Student: The target is the plasmid stabilization system protein ParE from Belliella: MNYKVVWTEEAEISLSEVIDYLDKKWYQKQVLRFLEKLDKTISIVRETPLIYPEFGPLKVRRALINKQTSLFFKIEKDDIIILSVRDNKRSPRF

The starting nanobody, numbered sequentially, is: EVQLQASGGGFVQPGGSLRLSCAASGSDIGNRPMGWFRQAPGKEREFVSAILSLSSGSSYYADSVKGRFTISRDNSKNTVYLQMNSLRAEDTATYYCAPIRADILDMPDDYWGQGTQVTVSS

This is the structural model for those sequences.
């Protein structure tokens, strides 16, 4: 499967919010660690998206980035649509 | 191993623009998250911008450059760019490109190479 990764505007905004939260703690290393982990997570999702179970009526899937943060996506045809990046204690409404 | 060469720096007046290039050789950087970093004299190296891997390449910017800088990539040229607009004196620094990894800011000075100098002054 050769999926193209597509980011929604909401996903870009939610990513920025996570990064801004990390950056406020004065630790650029936390931002860099998160970005590295996020990128690796997206690579795994691209390669094997079907291993992540769907939840809810809108065919949303969740991949853990780390203990605190998850990536939410869906599959449409040949695309993986990144929907949001969220703190694990803050469930998105889909 | 990837060899990265940053270029495109120069002297510019406040409000001006520059475009930096980060050309890679040795391996393909399209699968790697890439970043721009900078170091002003007497300061520690700091993160400026990142672009994730994969086709659309989501990007992130440090607050100090949001709205003024744009990171992009051209995978056919194995190159990452930083378009810097509305430059200010505080943007004066040596700029470096590197892969995004958790320990990148801990790397010794010889890892980073020469970078490219950006000088913004009246």
């Amino acid at each position: 499967m050769n999926y193209k990764v597509v980011w929604t505007e909401e996903a870009e905004i939610s990513l920025s919010e996570v990064i801004d939260y990390l950056d406020k703690k004065w630790y650029q290393k936390q931002v860099l660690r998160f970005l590295e982990k996020l990128d690796k997570t997206i690579s795994i999702v691209r390669e094997t998206p079907l291993i992540y179970p769907e939840f809810g009526p809108l065919k949303v899937r969740r991949a853990l980035i780390n203990k605190q943060t998850s990536l939410f996506f869906k599959i449409e045809k040949d695309d993986i649509i990144i929907l949001s990046v969220r703190d694990n204690k803050r469930s998105p409404r889909f | 191993e990837v060899q990265l060469q940053a270029s495109g720096g120069g002297f510019v007046q406040p409000g001006g623009s520059l475009r930096l290039s980060c050309a890679a050789s040795g391996s393909d950087i399209g699968n790697r998250p890439m970043g721009w970093f900078r170091q002003a004299p007497g300061k520690e190296r700091e993160f400026v911008s990142a672009i994730l891997s994969l086709s659309s390449g989501s990007s992130y910017y440090a607050d100090s450059v949001k709205g003024r800088f744009t990171i992009s990539r051209d995978n056919s040229k194995n190159t990452v760019y930083l378009q810097m607009n509305s430059l200010r004196a505080e943007d004066t620094a040596t700029y470096y490109c590197a892969p995004i990894r958790a320990d990148i800011l801990d790397m010794p000075d010889d890892y980073w190479g020469q970078g490219t100098q950006v000088t913004v002054s009246s």

Tutor: All the structures and binding effects we discuss are computed, not measured.

Student: What does P33V/S58R do, in the binder's CDR1 and CDR2?

Tutor: Predicted binding is essentially unchanged. The pose shifts, and V33 keeps proline's contact with target D39 while adding a backbone hydrogen bond. R58, however, gives up serine's contact with target W7 and only grazes the target. The starting design remains the baseline.

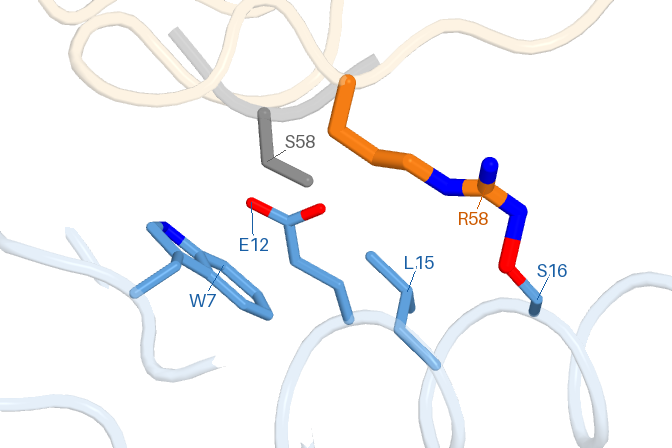
S58R near target W7, E12, L15 and S16, with the old side chain gray, the new one orange and target residues blue. The close-ups each come from a single predicted structure, whose polar contacts are dashed; the text goes by what most predictions agree on, which may be fewer bonds.

Student: And S58M/I104W?

Tutor: Computed binding again stays level, so neither change is kept. In a shifted pose, M58 trades target W7 for L15 and S16. In CDR3, W104 rests on target L32 just as isoleucine does, so its bulk finds no new partner.

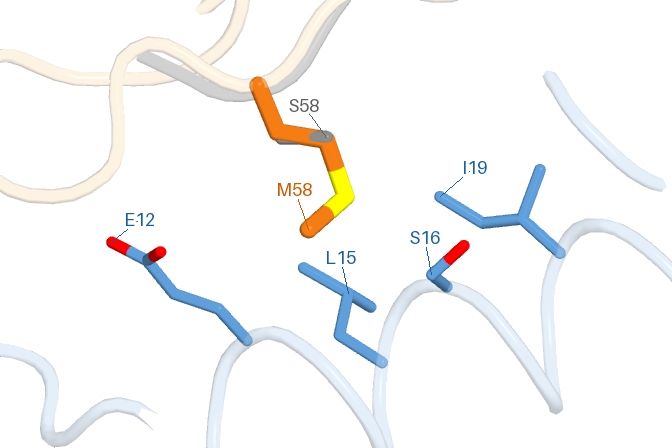
S58M near target E12, L15, S16 and I19, with the old binder laid onto the new pose.

Student: What about P33D/L54G?

Tutor: This variant is predicted to bind far more weakly and is dropped. No reliable pose emerges, but the aspartate may be repelled by target D39, and glycine removes a CDR2 side chain that lies against target I42, S43 and R46.

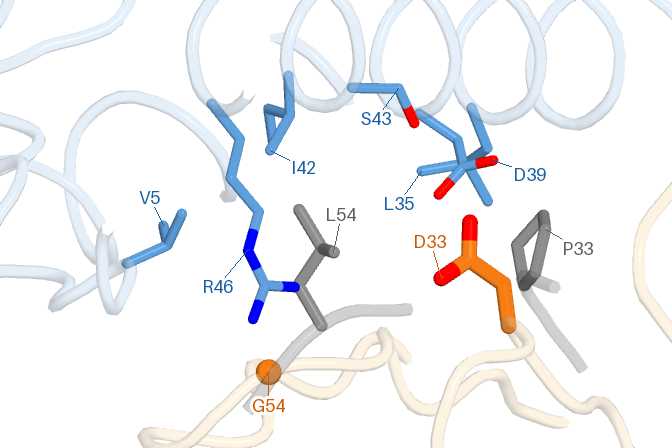
P33D/L54G near target D39, I42, S43 and R46.

Student: How does I100R/D106Y fare in CDR3?

Tutor: Computed binding goes down sharply, with no dependable pose, so the baseline stands. Binder I100 normally touches target L32 and E36, while D106 pairs with target K29. Putting charge beside a leucine and losing that salt bridge could each be costly.

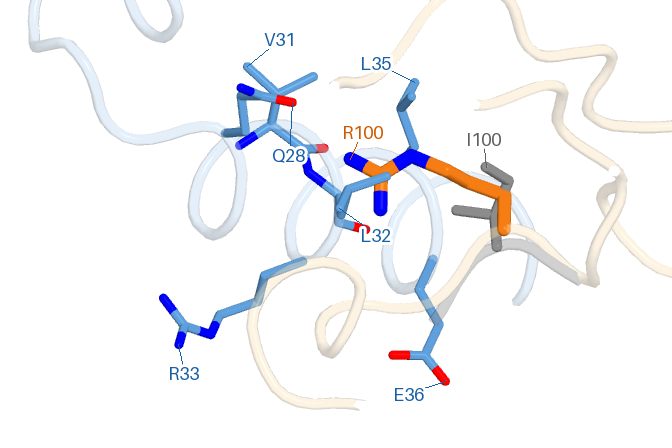
I100R near target L32, L35 and E36, with the variant laid onto the earlier pose.

Student: What happens with S53N/L54V in CDR2?

Tutor: It is predicted to bind about as well, and is not kept. N53 loses serine's hydrogen bonding to target D39, and V54 moves from the target's I42 region to W7. The shifted pose may compensate, for instance by letting binder S56 hydrogen-bond to target E12.

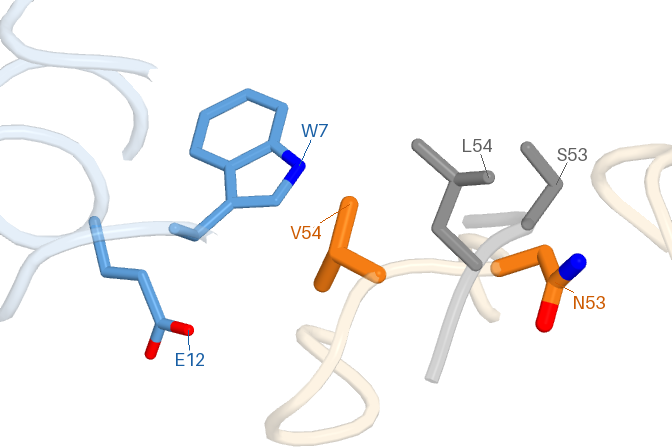
S53N/L54V near target W7 and E12, with the old binder laid onto the new pose.

Student: And S53N together with L52R?

Tutor: That pair is expected to hurt, and we discard it. The pose is uncertain, but binder L52 normally sits against target L38 and D39. Since S53N is tolerated alongside L54V, I suspect the long, charged arginine.

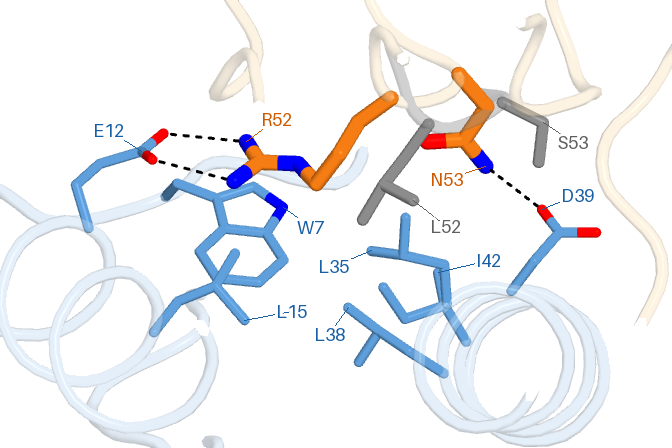
L52R/S53N near target L35, L38, D39 and I42.

Student: What about tyrosines in CDR3, I100Y/L105Y?

Tutor: Predicted binding is greatly reduced, so the baseline stays. Both original side chains lie against target L32, and larger rings may not fit there. Without a trustworthy pose, that remains a guess.

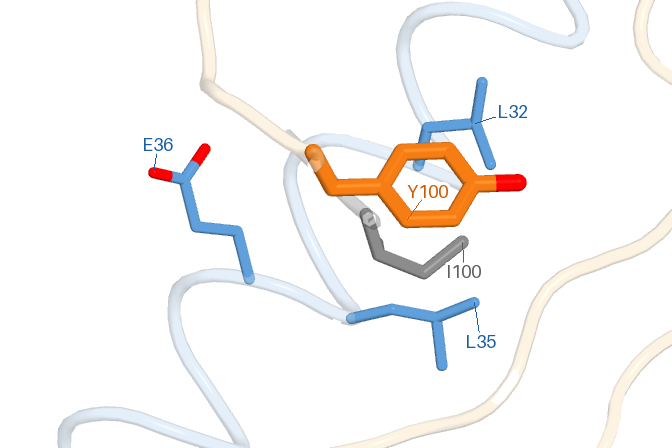
I100Y near target L32, L35 and E36.

Student: What does P33A/L52V do?

Tutor: It is predicted to bind far more tightly and becomes the baseline. Alanine, unlike proline, has a backbone NH to offer, and A33 makes a backbone hydrogen bond to target D39. V52 leaves target L38 and D39 for the hydrophobic L15. As the pose shifts, binder R32 also forms a salt bridge with target D39. V33 makes such a backbone bond without an overall gain, so that bond is probably not the whole explanation.

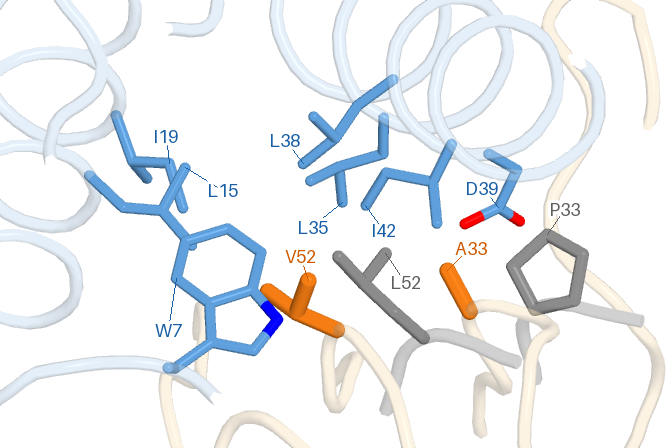
P33A/L52V near target W7, L15, L38 and D39.

Student: Building on that, what about A50F/I104D?

Tutor: Computed binding falls steeply, and both changes are discarded. In CDR2, F50 reaches target I19 and L35, where alanine only brushes L35. But binder V52 loses target L15, so the ring may displace its neighbours. Position 104 only skims target L32 either way, though it now carries a charge.

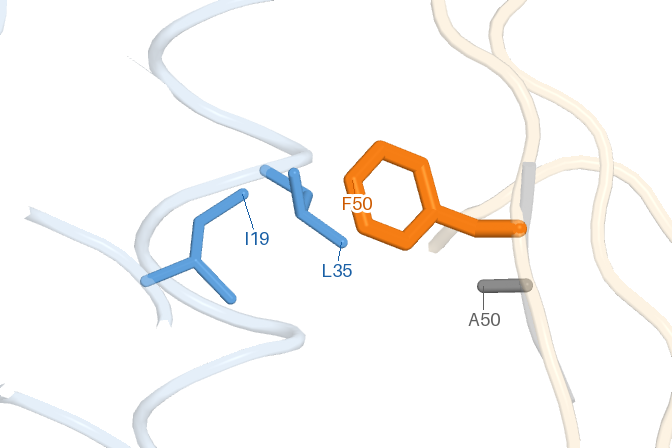
A50F near target I19 and L35.

Student: And G57T/R101T?

Tutor: This pair is expected to help, and joins the baseline. In CDR2, T57 hydrogen-bonds to target E12, which glycine does through its backbone. In CDR3, the compact T101 settles against target E36, which arginine hardly reaches. Binder V52, S53 and S55 also engage target W7, so a better seated CDR2 may contribute.

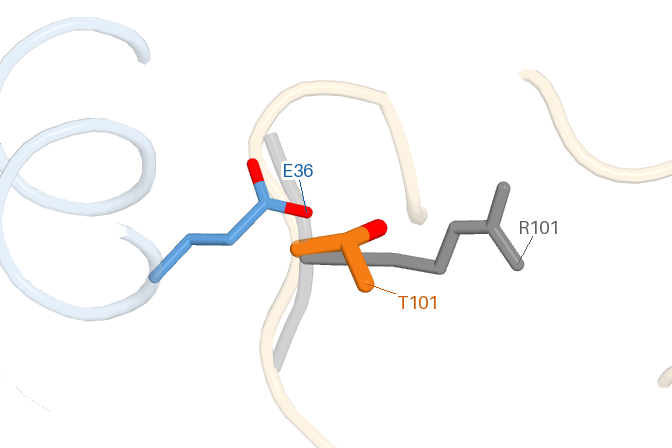
R101T beside target E36.

Student: How about S58I/I100M?

Tutor: The variant is predicted to bind worse, so we keep the baseline. I58 touches target E12 and L15 but cannot make serine's hydrogen bond to E12. M100 keeps target L32 and loses L35, suggesting that branched isoleucine fits this hydrophobic stretch of helix better.

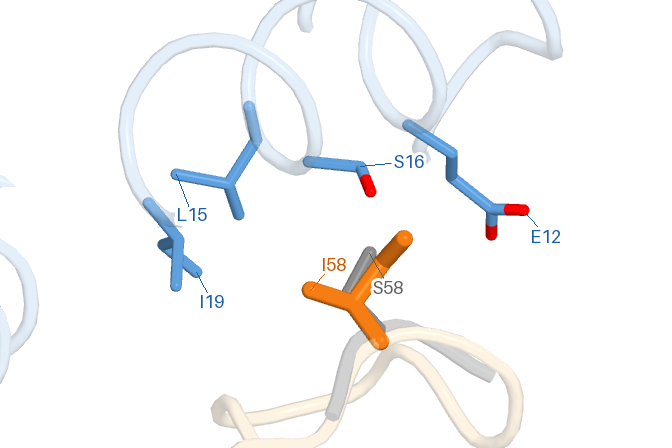
S58I near target E12, L15, S16 and I19.

Student: What comes of L54G/S55Y?

Tutor: Predicted binding is reduced, and neither change stays. Y55 touches target K4 and makes backbone hydrogen bonds with V5 and W7 in the target's strand, but loses serine's bond to E12. G54 gives up most of leucine's contact with target V5. These losses may outweigh the backbone pairing.

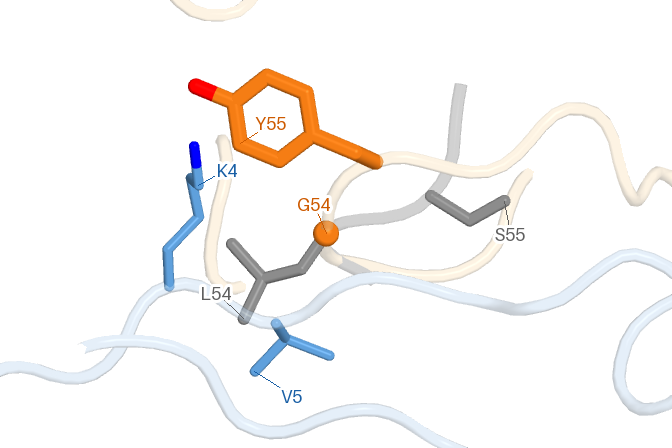
L54G/S55Y near target K4 and V5, with the old binder laid onto the new pose.

Student: And V52F/A102D?

Tutor: Computed binding goes down, so the baseline holds. D102 adds salt bridges to target K29 and R33, although binder D103 loses its own to K29. F52 keeps target L15 and reaches I19 and L35, but loses W7, as do binder S53 and S55. The ring may unseat CDR2, though the contacts don't settle which change is responsible.

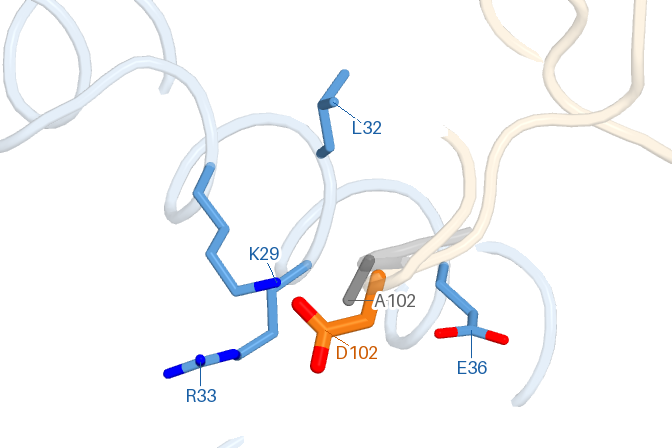
A102D near target K29, L32, R33 and E36.

Student: What about N31D/L54F?

Tutor: It is predicted to bind better and becomes the baseline. Where leucine touches only target V5, F54 spans V5, I42 and R46, bridging strand and helix. In CDR1, position 31 remains at the fringe of target D39 and R46. The ring is the likelier contributor, though it is not tested alone.

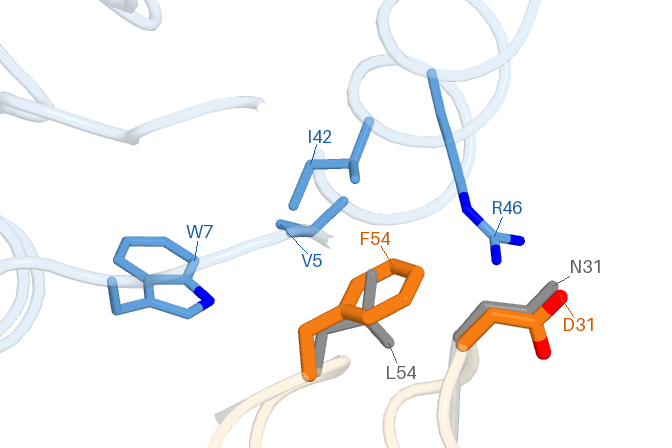
N31D/L54F near target V5, W7, I42 and R46.

Student: What does A33P/F54H do?

Tutor: These changes are expected to hurt, and are not adopted. Proline still touches target D39 but loses the backbone hydrogen bond. The smaller, more polar H54 keeps target V5 and R46 but loses the hydrophobic I42. Either loss could matter.

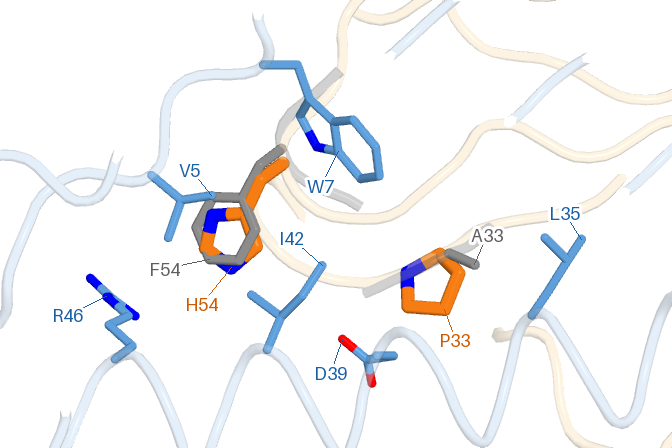
A33P/F54H near target V5, D39, I42 and R46.

Student: And S53R/F54L?

Tutor: The variant is predicted to bind much more weakly, leaving the baseline in place. R53 lies against target I42 and forfeits serine's hydrogen bonds to W7 and D39. L54 touches target W7 instead of V5, I42 and R46. A new salt bridge from binder D31 to target R46 apparently cannot compensate.

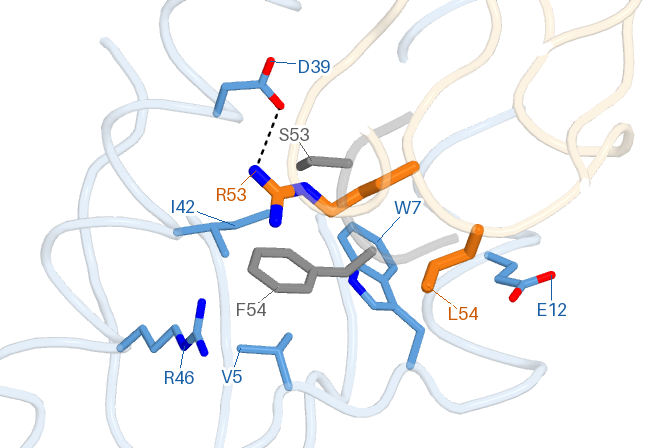
S53R/F54L near target V5, W7, D39, I42 and R46.

Student: How do the conservative changes V52L/I100L fare?

Tutor: Predicted binding is greatly reduced, so both are dropped. L100 keeps target L32 and L35, but L52 abandons target W7 and L15 for L38, and binder A33 loses its backbone bond to target D39. This resembles the starting arrangement, suggesting that valine's small size helps set the pose.

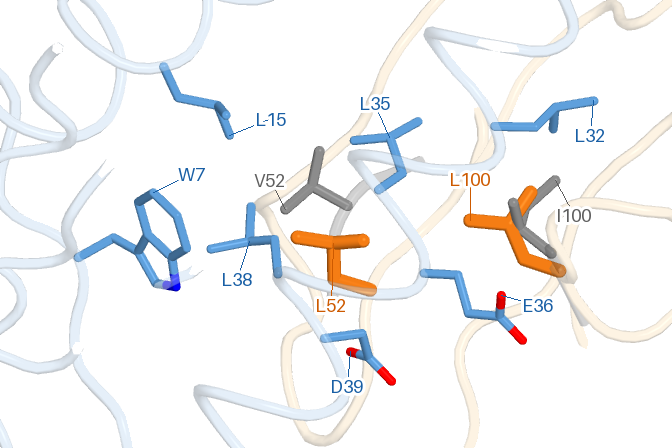
V52L/I100L near target W7, L15, L32, L35 and L38.

Student: What about F54E/T101M?

Tutor: It is predicted to bind worse and is set aside. E54 finds no stable partner, even with target R46 in the patch that phenylalanine covers, which suggests that this site favors nonpolar surface over charge. M101 only grazes target E36, where threonine sits closely.

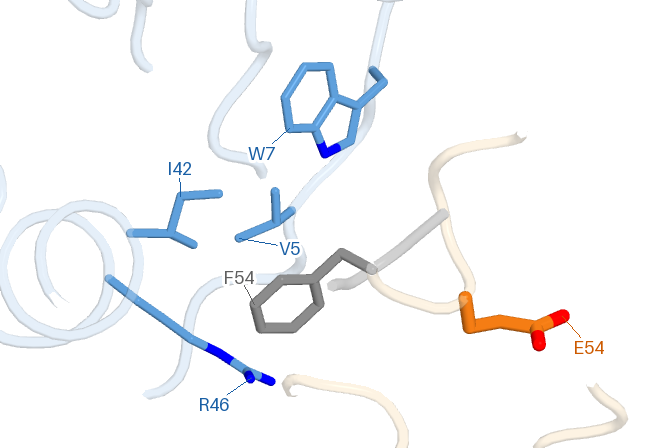
F54E near target V5, W7, I42 and R46.

Student: And S55K/T101L?

Tutor: Computed binding drops sharply, so the baseline stays. K55 loses serine's hydrogen bond to target E12 and forms no salt bridge in its place. L101 still touches target E36, though it lacks threonine's hydroxyl. The contacts don't fully explain so large a drop.

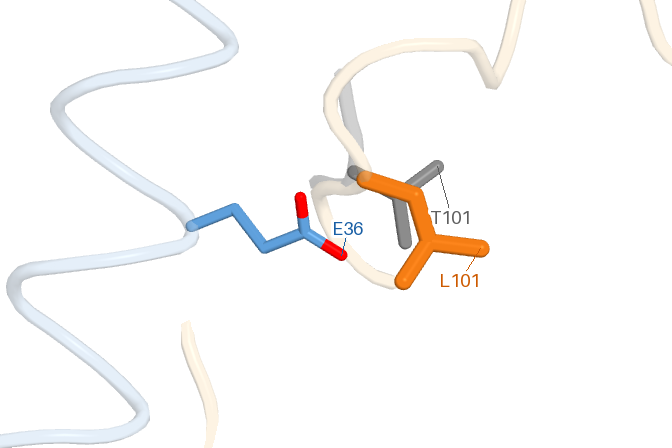
T101L beside target E36.

Student: Which design is best overall?

Tutor: The one carrying N31D/P33A/L52V/L54F/G57T/R101T, which is predicted to bind far more tightly than the start, with a confidently modelled interface.

Its sequence is: EVQLQASGGGFVQPGGSLRLSCAASGSDIGDRAMGWFRQAPGKEREFVSAIVSFSSTSSYYADSVKGRFTISRDNSKNTVYLQMNSLRAEDTATYYCAPITADILDMPDDYWGQGTQVTVSS

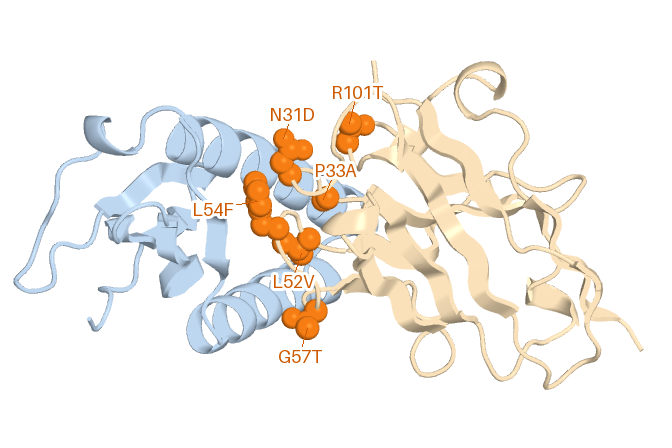
The final complex, with the target pale blue, the binder pale orange and side chains that differ from the start as orange spheres.

Student: So what does this target want from a binder?

Tutor: The predictions favor a closely fitted CDR2, with a small hydrophobic V52 against target W7 and L15, and an aromatic F54 across target V5, I42 and R46. Around these, they favor small hydroxyl side chains: S53 bonding to target W7 and D39, and S55 and T57 to target E12. In CDR1, A33 leaves its backbone free to bond with target D39.

In CDR3, the favored residues are a branched I100 on target L32 and L35, compact T101 and A102 by target E36, and acidic D103 and D106 facing target K29. Framework F47 and Y60 add aromatic contacts around target Q28.

The predictions argue against extra bulk at binder positions 50 and 52, long positive side chains at 53 and 55, glycine or polar residues at 54, aspartate at 33, and replacing I100. Because the changes come in pairs, each preference is an inference, and added contacts or salt bridges do not by themselves mean better predicted binding.